A tryptophan in a loop is the most distinctive residue of this site on a thioredoxin domain-containing protein from the Patescibacteria group. The binder is a 90-residue minibinder. Every structure and outcome here comes from computed models of the complex, not from measurement.

Target sequence: MALLEFYGETCPHCVEMMPIIDKLIAEGVAIEKLEVWNNEENAKKMNEVNQNRCPGVPFFLNTKSDQWICGGTDEATLRLWAAGEKIQN

Starting binder: GKEKVLKELEEGAEQYIKFVIKNGKPIKKYPFFSGESAKEYPEVFFEVAERMDEEVERILKENNGKLLSSKELIKIFKKIIKKIVKEKLN

A model of the two together, with the target as the first chain:
């Protein structure tokens, strides 16, 4: 999957993002959600791809464009990220 | 400011401890932080994560692979957090 969201199940900013993420998924955006606070394998995957960019969650990574977002964001920025377009980090 | 950063670091440390005790080992740079301050001061949060990993590794080496209790670990990590915040957030 090209579009990854690393998140924590009880992380407040992650919970805030869920309606936006669900909306994008319902529209056909293929976002893979990886819970990392209770899943060792997903946490290891985040650490492998993170490249020291984000110390926590949520962390959004577009693996084709290498665009990333650390922390909560708005819908407009997330759509640019999903499209591989330029975003400010 | 500093109070919010300290609170967020301590919450992350509590989450980190749950993981470490469950798995019996650190996972390098585990992403337990959440909150607005991690976005503003990522270097502070990364340093805390690194120091917590190093401390867990030291404890395991010195205690024949056995961890301390969660109560003991949080006391140690709170001292680490206060030192780093003082050094980096003047």
């Amino acid at each position: 999957m090209a579009l990854l969201e690393f998140y924590g199940e009880t992380c407040p900013h992650c919970v805030e993002m869920m309606p936006i993420i669900d909306k994008l998924i319902a529209e056909g955006v293929a976002i893979e959600k990886l819970e990392v606070w209770n899943n060792e394998e997903n946490a290891k995957k985040m650490n492998e791809v993170n490249q020291n960019r984000c110390p926590g969650v949520p962390f959004f990574l577009n693996t084709k464009s290498d665009q990333w977002i650390c922390g909560g964001t708005d819908e407009a920025t997330l759509r640019l990220w999903a499209a591989g377009e330029k975003i400010q980090n | 400011g500093k109070e919010k950063v300290l609170k967020e670091l301590e919450e992350g440390a509590e989450q980190y401890i749950k993981f470490v005790i469950k798995n019996g080992k650190p996972i390098k740079k585990y992403p337990f932080f959440s909150g607005e301050s991690a976005k503003e001061y990522p270097e502070v949060f990364f340093e805390v994560a690194e120091r917590m990993d190093e401390e867990v590794e030291r404890i395991l080496k010195e205690n024949n692979g056995k961890l301390l209790s969660s109560k003991e670990l949080i006391k140690i990590f709170k001292k680490i957090i206060k030192k780093i915040v003082k050094e980096k957030l003047n």

That tryptophan, target Trp37, initially meets binder Gln15, Tyr30 and Pro31, while target Pro55 meets binder Phe33, Ala38, Phe45 and Phe46. Each design is made from and compared with the parent sequence, meaning the best design so far.

What does Y30Q do in the binder's loop?

Result: A predicted gain, and the edit is kept. Tyr30 hydrogen-bonds to the backbone of target Val36 and Trp37, whereas the slimmer glutamine keeps only the Val36 bond, still resting against Ala43. Links to target Glu40, Asn52 and Gly72 also drop away, so the contacts do not explain the gain.

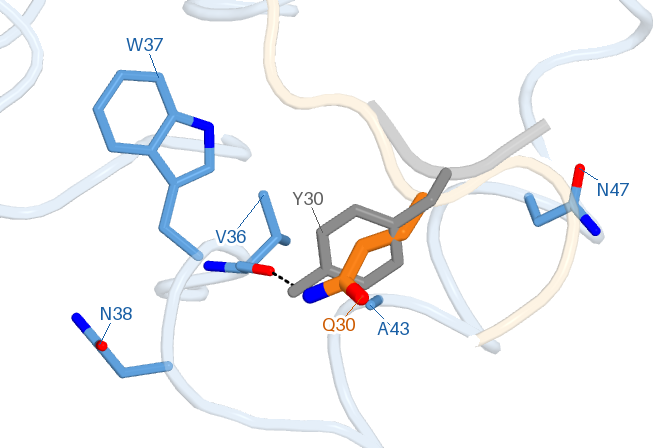
Y30Q beside target Val36, Trp37 and Ala43, with the old side chain gray, the new one orange and target residues blue. Throughout, dashed lines are the polar contacts of just the one model drawn; a bond that most other predictions lack is treated as absent in the text.

How does E36D+A38F+E43D fare?

Result: It scores above the parent sequence and replaces it. In the loop, Ala38 touches only target Pro55, while Phe38 also covers Cys54, Gly56, Cys70 and Gly71. Binder Asp36 keeps target His13 and adds Gly72; position 43, in helix 2, has no lasting contact either way. Burying a nonpolar ring may help, but no single edit can be credited.

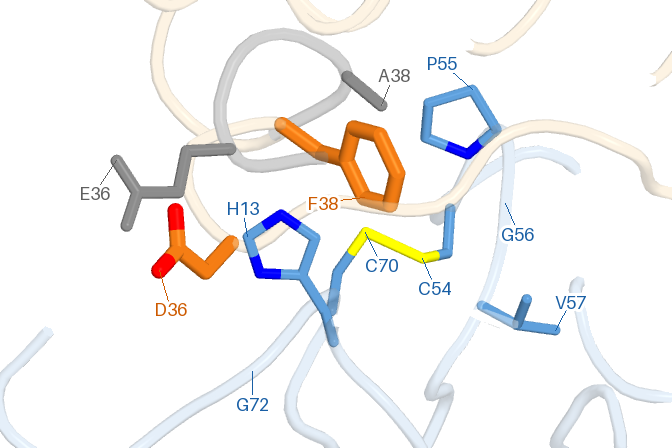
A38F and E36D with target His13, Pro55, Cys70 and Gly72.

What about P31I, in the same loop?

Result: A predicted loss, so proline stays. Pro31 lies against target Val36 and Met46, and its backbone hydrogen-bonds to Trp37. Isoleucine gives these up and merely grazes target Asn47, Pro55 and Gly56. In this sequence, the loop may depend on proline's rigidity.

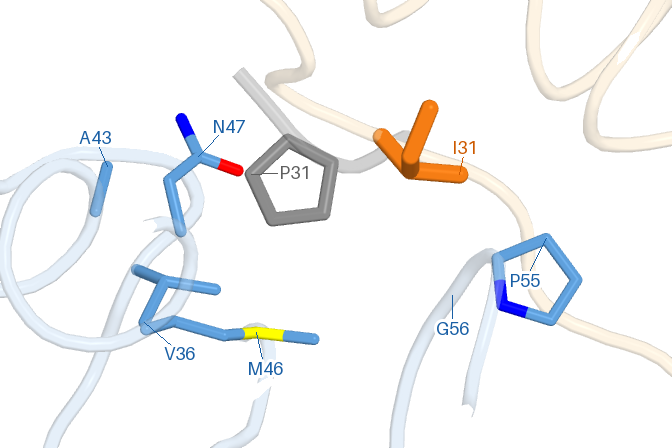
P31I among target Val36, Met46, Asn47 and Pro55.

What follows from adding a hydroxyl with F33Y?

Result: This design is expected to be a weaker binder and is set aside. Either loop residue rests on target Pro55 and forms a main-chain hydrogen bond with Val57, leaving the loss unexplained by contacts.

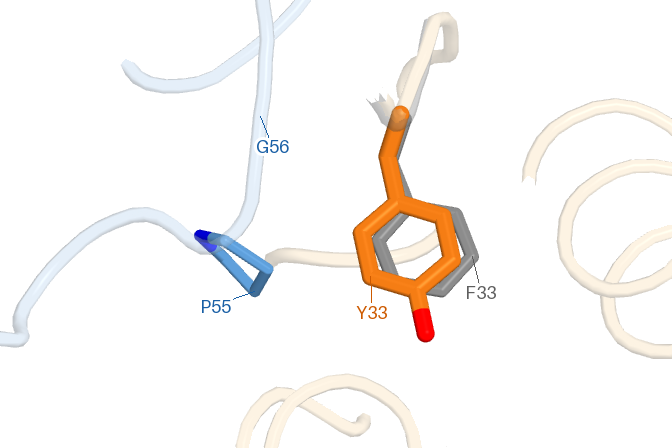
F33Y next to target Pro55 and Gly56.

How does helix 2 respond to F46L?

Result: The design scores below the parent sequence. Phe46 spans target Asn52, Arg53, Cys54 and Pro55, but leucine reaches only Asn52 and Pro55. A flat ring seems to cover this loop better, and a new contact between binder Phe19 and target Glu40 does not make up the difference.

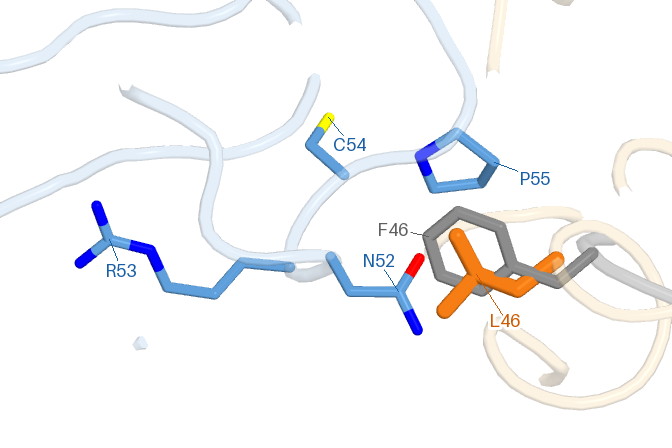
F46L along the target loop from Asn52 to Pro55.

And F46M?

Result: A large predicted loss. Methionine retains only target Pro55, and neighboring binder Phe45 loses its hold on that proline. Binder Pro31 also leaves target Val36, although binder Phe32 gains a backbone hydrogen bond to Pro55. A flexible chain apparently cannot supply the ring's broad surface.

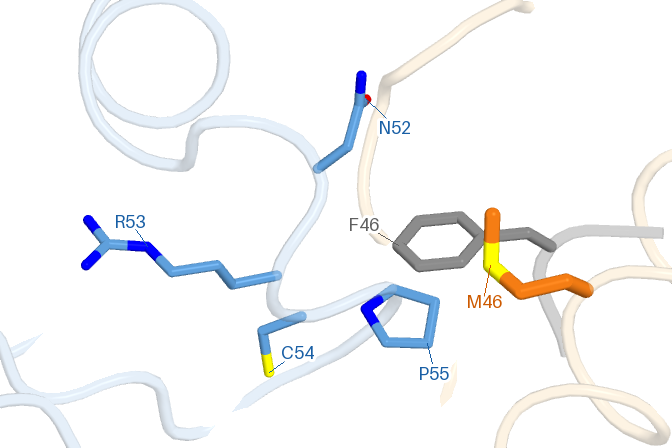
F46M with target Asn52, Arg53, Cys54 and Pro55.

What happens with F19Y+F46R+I74K, one edit in each of helices 1, 2 and 3?

Result: It scores far below the parent sequence, and the binder cannot be placed reliably. Beforehand, Phe19 touches target Trp37, Phe46 covers the Pro55 loop, and Ile74 has no stable target contact. A positive charge near target Arg53 is a plausible problem, but the edits cannot be separated.

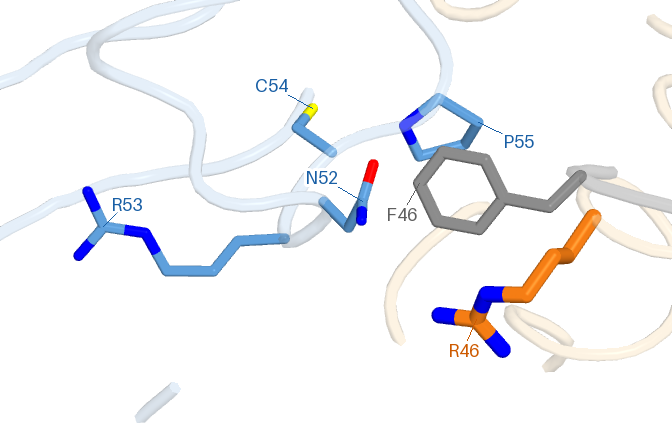
F46R shown with target Asn52 through Pro55.

What is the effect of F45Y in helix 2?

Result: A much weaker binder is expected. Phe45 sits against target Pro55, whereas the tyrosine design yields no trustworthy arrangement of the complex. Its hydroxyl may lack room or a polar partner, though there are no dependable contacts to confirm this.

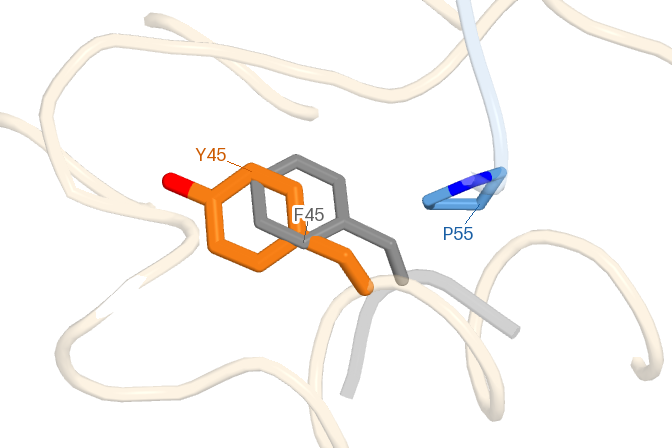
F45Y and target Pro55.

How does F33K compare?

Result: The predicted loss is large, with no convincing binding position. Lysine removes the ring that lies on target Pro55, at the point where the binder loop pairs with the backbone of target Val57. A flexible, charged chain probably suits that nonpolar contact poorly.

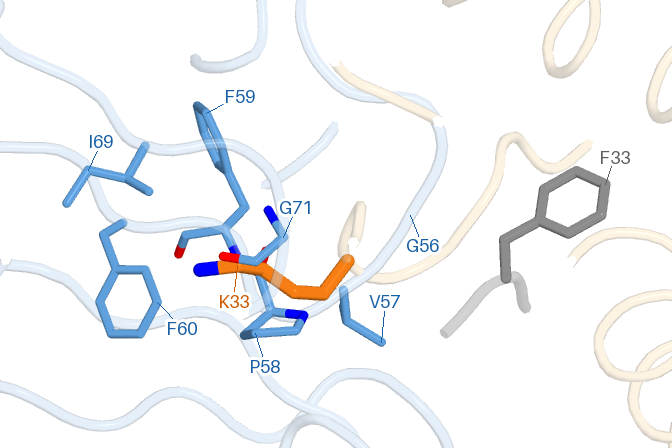
F33K laid onto the earlier design's pose, near target Gly56, Val57 and Phe59.

What do the loop edits K29H+F33A+F38W do together?

Result: The design scores far below the parent sequence. Position 29 loses its backbone hydrogen bond to target Asn47, and Ala33 loses both target Pro55 and the bond to Val57. Trp38 keeps target Pro55, Cys70 and Gly71 but not Cys54 or Gly56. Losing Phe33 may matter, given the other edits there, but its share is unknown.

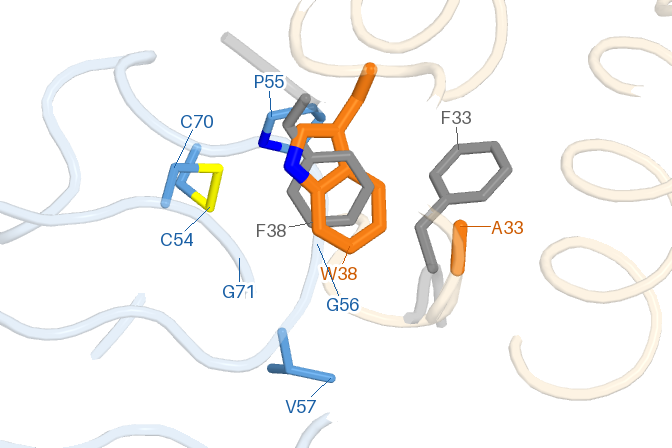
F38W and F33A around target Pro55, Val57 and Cys70.

Does K39L change anything?

Result: It scores about level, and lysine stays. This loop position trades target Asn89 for Cys70, a reasonable partner for leucine. Elsewhere the binder gains contacts with target Glu40, Lys44 and Asn52 and loses one with His13, changes that may cancel.

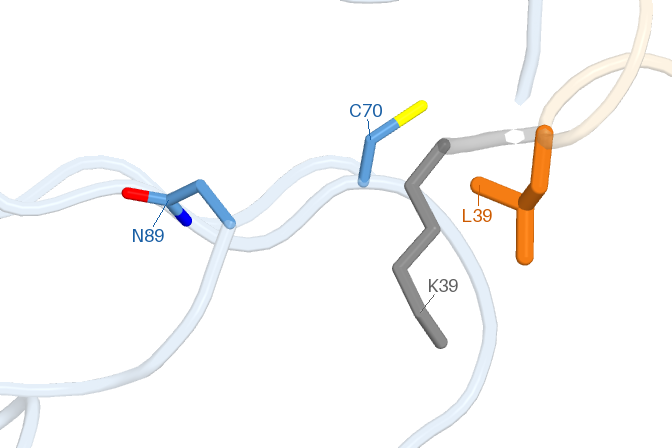
K39L with target Cys70 and Asn89.

What about D36T?

Result: The prediction is essentially unchanged, and aspartate remains. Both short polar side chains sit against target His13 and Gly72, suggesting that this loop position does not need a negative charge.

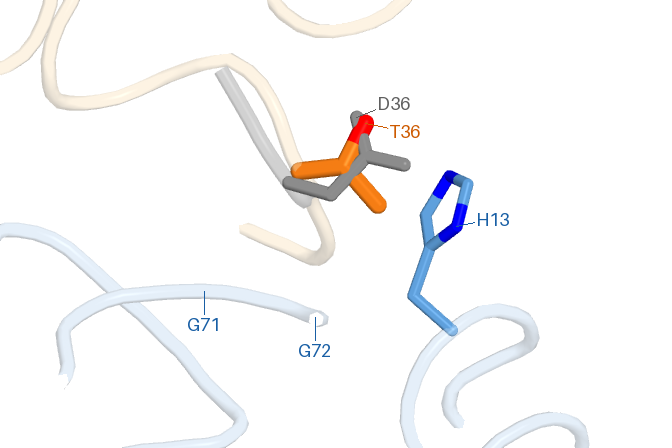
D36T beside target His13, Gly71 and Gly72.

Where does D36G+F38A+R51K land?

Result: It scores far below the parent sequence. Gly36 only brushes target His13, and Ala38 keeps just Pro55 of the patch the ring covers. Position 51, in helix 2, has no settled target contact before or after. Less packing and a looser loop could both contribute, but no edit is isolated.

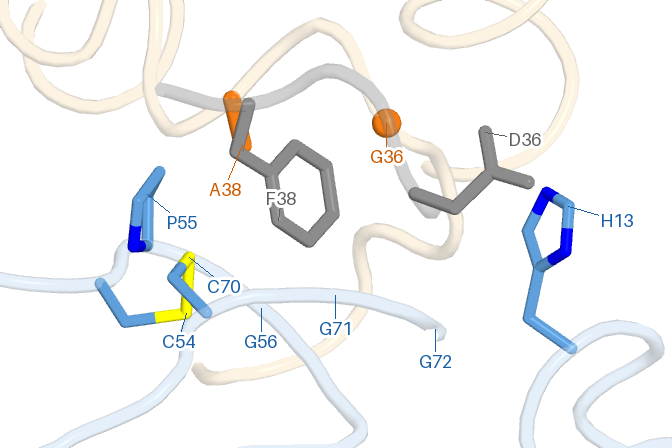
F38A and D36G with target His13, Pro55 and Cys70.

How does a beta-branched side chain do, with F46I?

Result: This is expected to be a much weaker binder. Isoleucine touches target Pro55 but misses Asn52, Arg53 and Cys54, and binder Asp36 parts from target His13. Being nonpolar appears insufficient without the ring's reach.

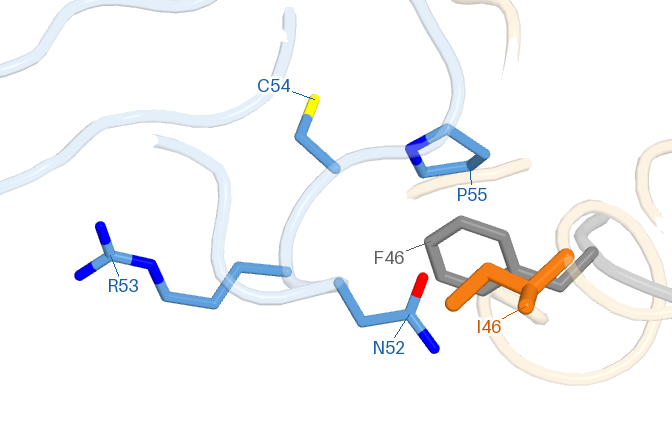
F46I facing target Asn52 through Pro55.

And the smaller F46V?

Result: A large predicted loss. Valine holds none of the ring's contacts steadily, and binder Pro31 slips off target Val36. Among the single edits at 46, leucine preserves the most coverage and costs least, suggesting that spanning this loop matters.

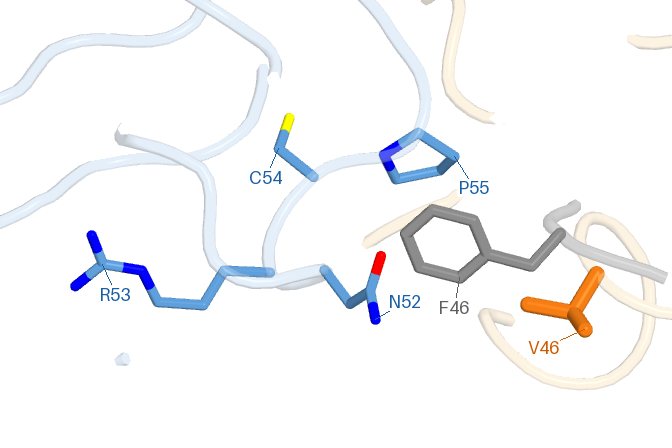
F46V with target Asn52, Arg53, Cys54 and Pro55.

What does F38P do to the loop?

Result: The design scores about the same, and Phe38 is retained. Proline touches only target Pro55, giving up Cys54, Gly56, Cys70 and Gly71, while binder Pro42 gains a contact with Pro55. The ring's wide footprint thus seems dispensable, perhaps because proline compensates by stiffening the loop.

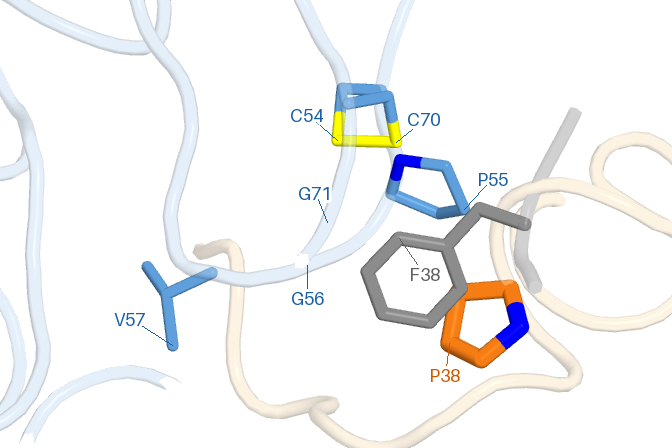
F38P near target Pro55, Cys70 and Gly71.

What comes of I74L in helix 3?

Result: A predicted gain, giving a new parent sequence. Neither side chain has a persistent target contact, yet target Glu40 gains packing from binder Phe19 and a salt bridge with binder Lys25. The effect may be indirect, through the binder's internal packing.

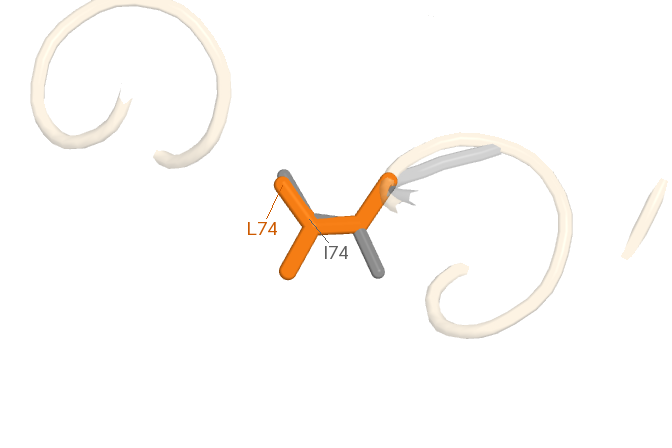
I74L with the old binder laid onto the new pose and no target residue near enough to draw.

How does trimming a loop side chain with K29A turn out?

Result: A stronger binder is expected, and the edit is carried forward. Lys29 hydrogen-bonds to target Asn52 and, through its backbone, Asn47; alanine keeps neither bond. Binder Phe19 now meets target Asn39, binder Ile27 trades target Glu40 for Ala43, and binder Lys28 swaps its Asn47 bond for packing. The loop may settle more comfortably, but the contacts offer no clear explanation.

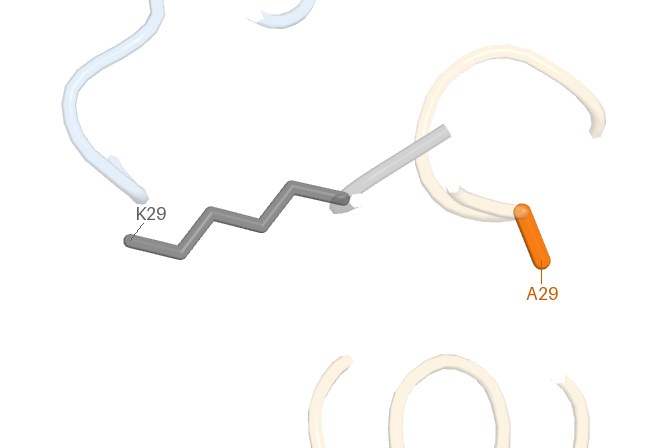
K29A with the old binder overlaid on the new pose and no target residue within drawing range.

What does P31I do in the present parent sequence?

Result: It scores above the parent sequence and is kept. Ile31 preserves proline's contacts with target Val36 and Met46 and the backbone bond to Trp37, while exchanging Asn47 for nonpolar Ala43. The same edit is a predicted loss without I74L and K29A, so one or both may let the loop seat isoleucine on this hydrophobic patch.

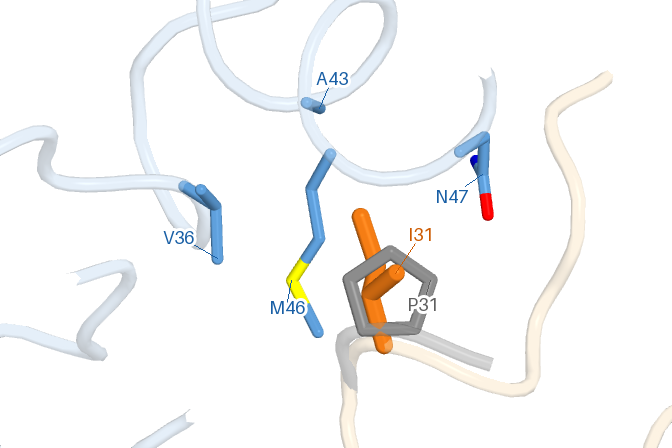
P31I among target Val36, Ala43, Met46 and Asn47.

The best design overall carries Y30Q+E36D+A38F+E43D+I74L+K29A+P31I and scores far above the start.

Final binder: GKEKVLKELEEGAEQYIKFVIKNGKPIKAQIFFSGDSFKEYPDVFFEVAERMDEEVERILKENNGKLLSSKELLKIFKKIIKKIVKEKLN

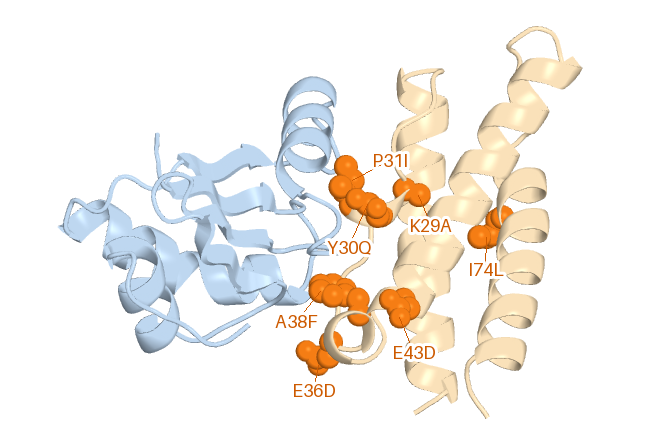
The whole final complex, with the target pale blue, the binder pale orange and side chains that differ from the start as orange spheres.

What does this target want from a binder?

The predictions favor phenylalanines at binder positions 33, 45 and 46 around target Pro55, with main-chain hydrogen bonds from binder Gln30 and Phe33 to target Gly56 and Val57. They favor a nonpolar residue at 31 against target Val36 and Met46, proline or isoleucine depending on the surrounding sequence, along with alanine at 29 and leucine at 74. In the final model, binder Gln15, Phe19, Phe32 and Ser34 surround target Trp37, and binder Lys25 pairs with target Glu40.

There is latitude at binder positions 36 (aspartate or threonine), 38 (phenylalanine or proline) and 39 (lysine or leucine). The predictions disfavor a hydroxyl on the ring at 33 or 45, lysine at 33, and aliphatic replacements for the ring at 46.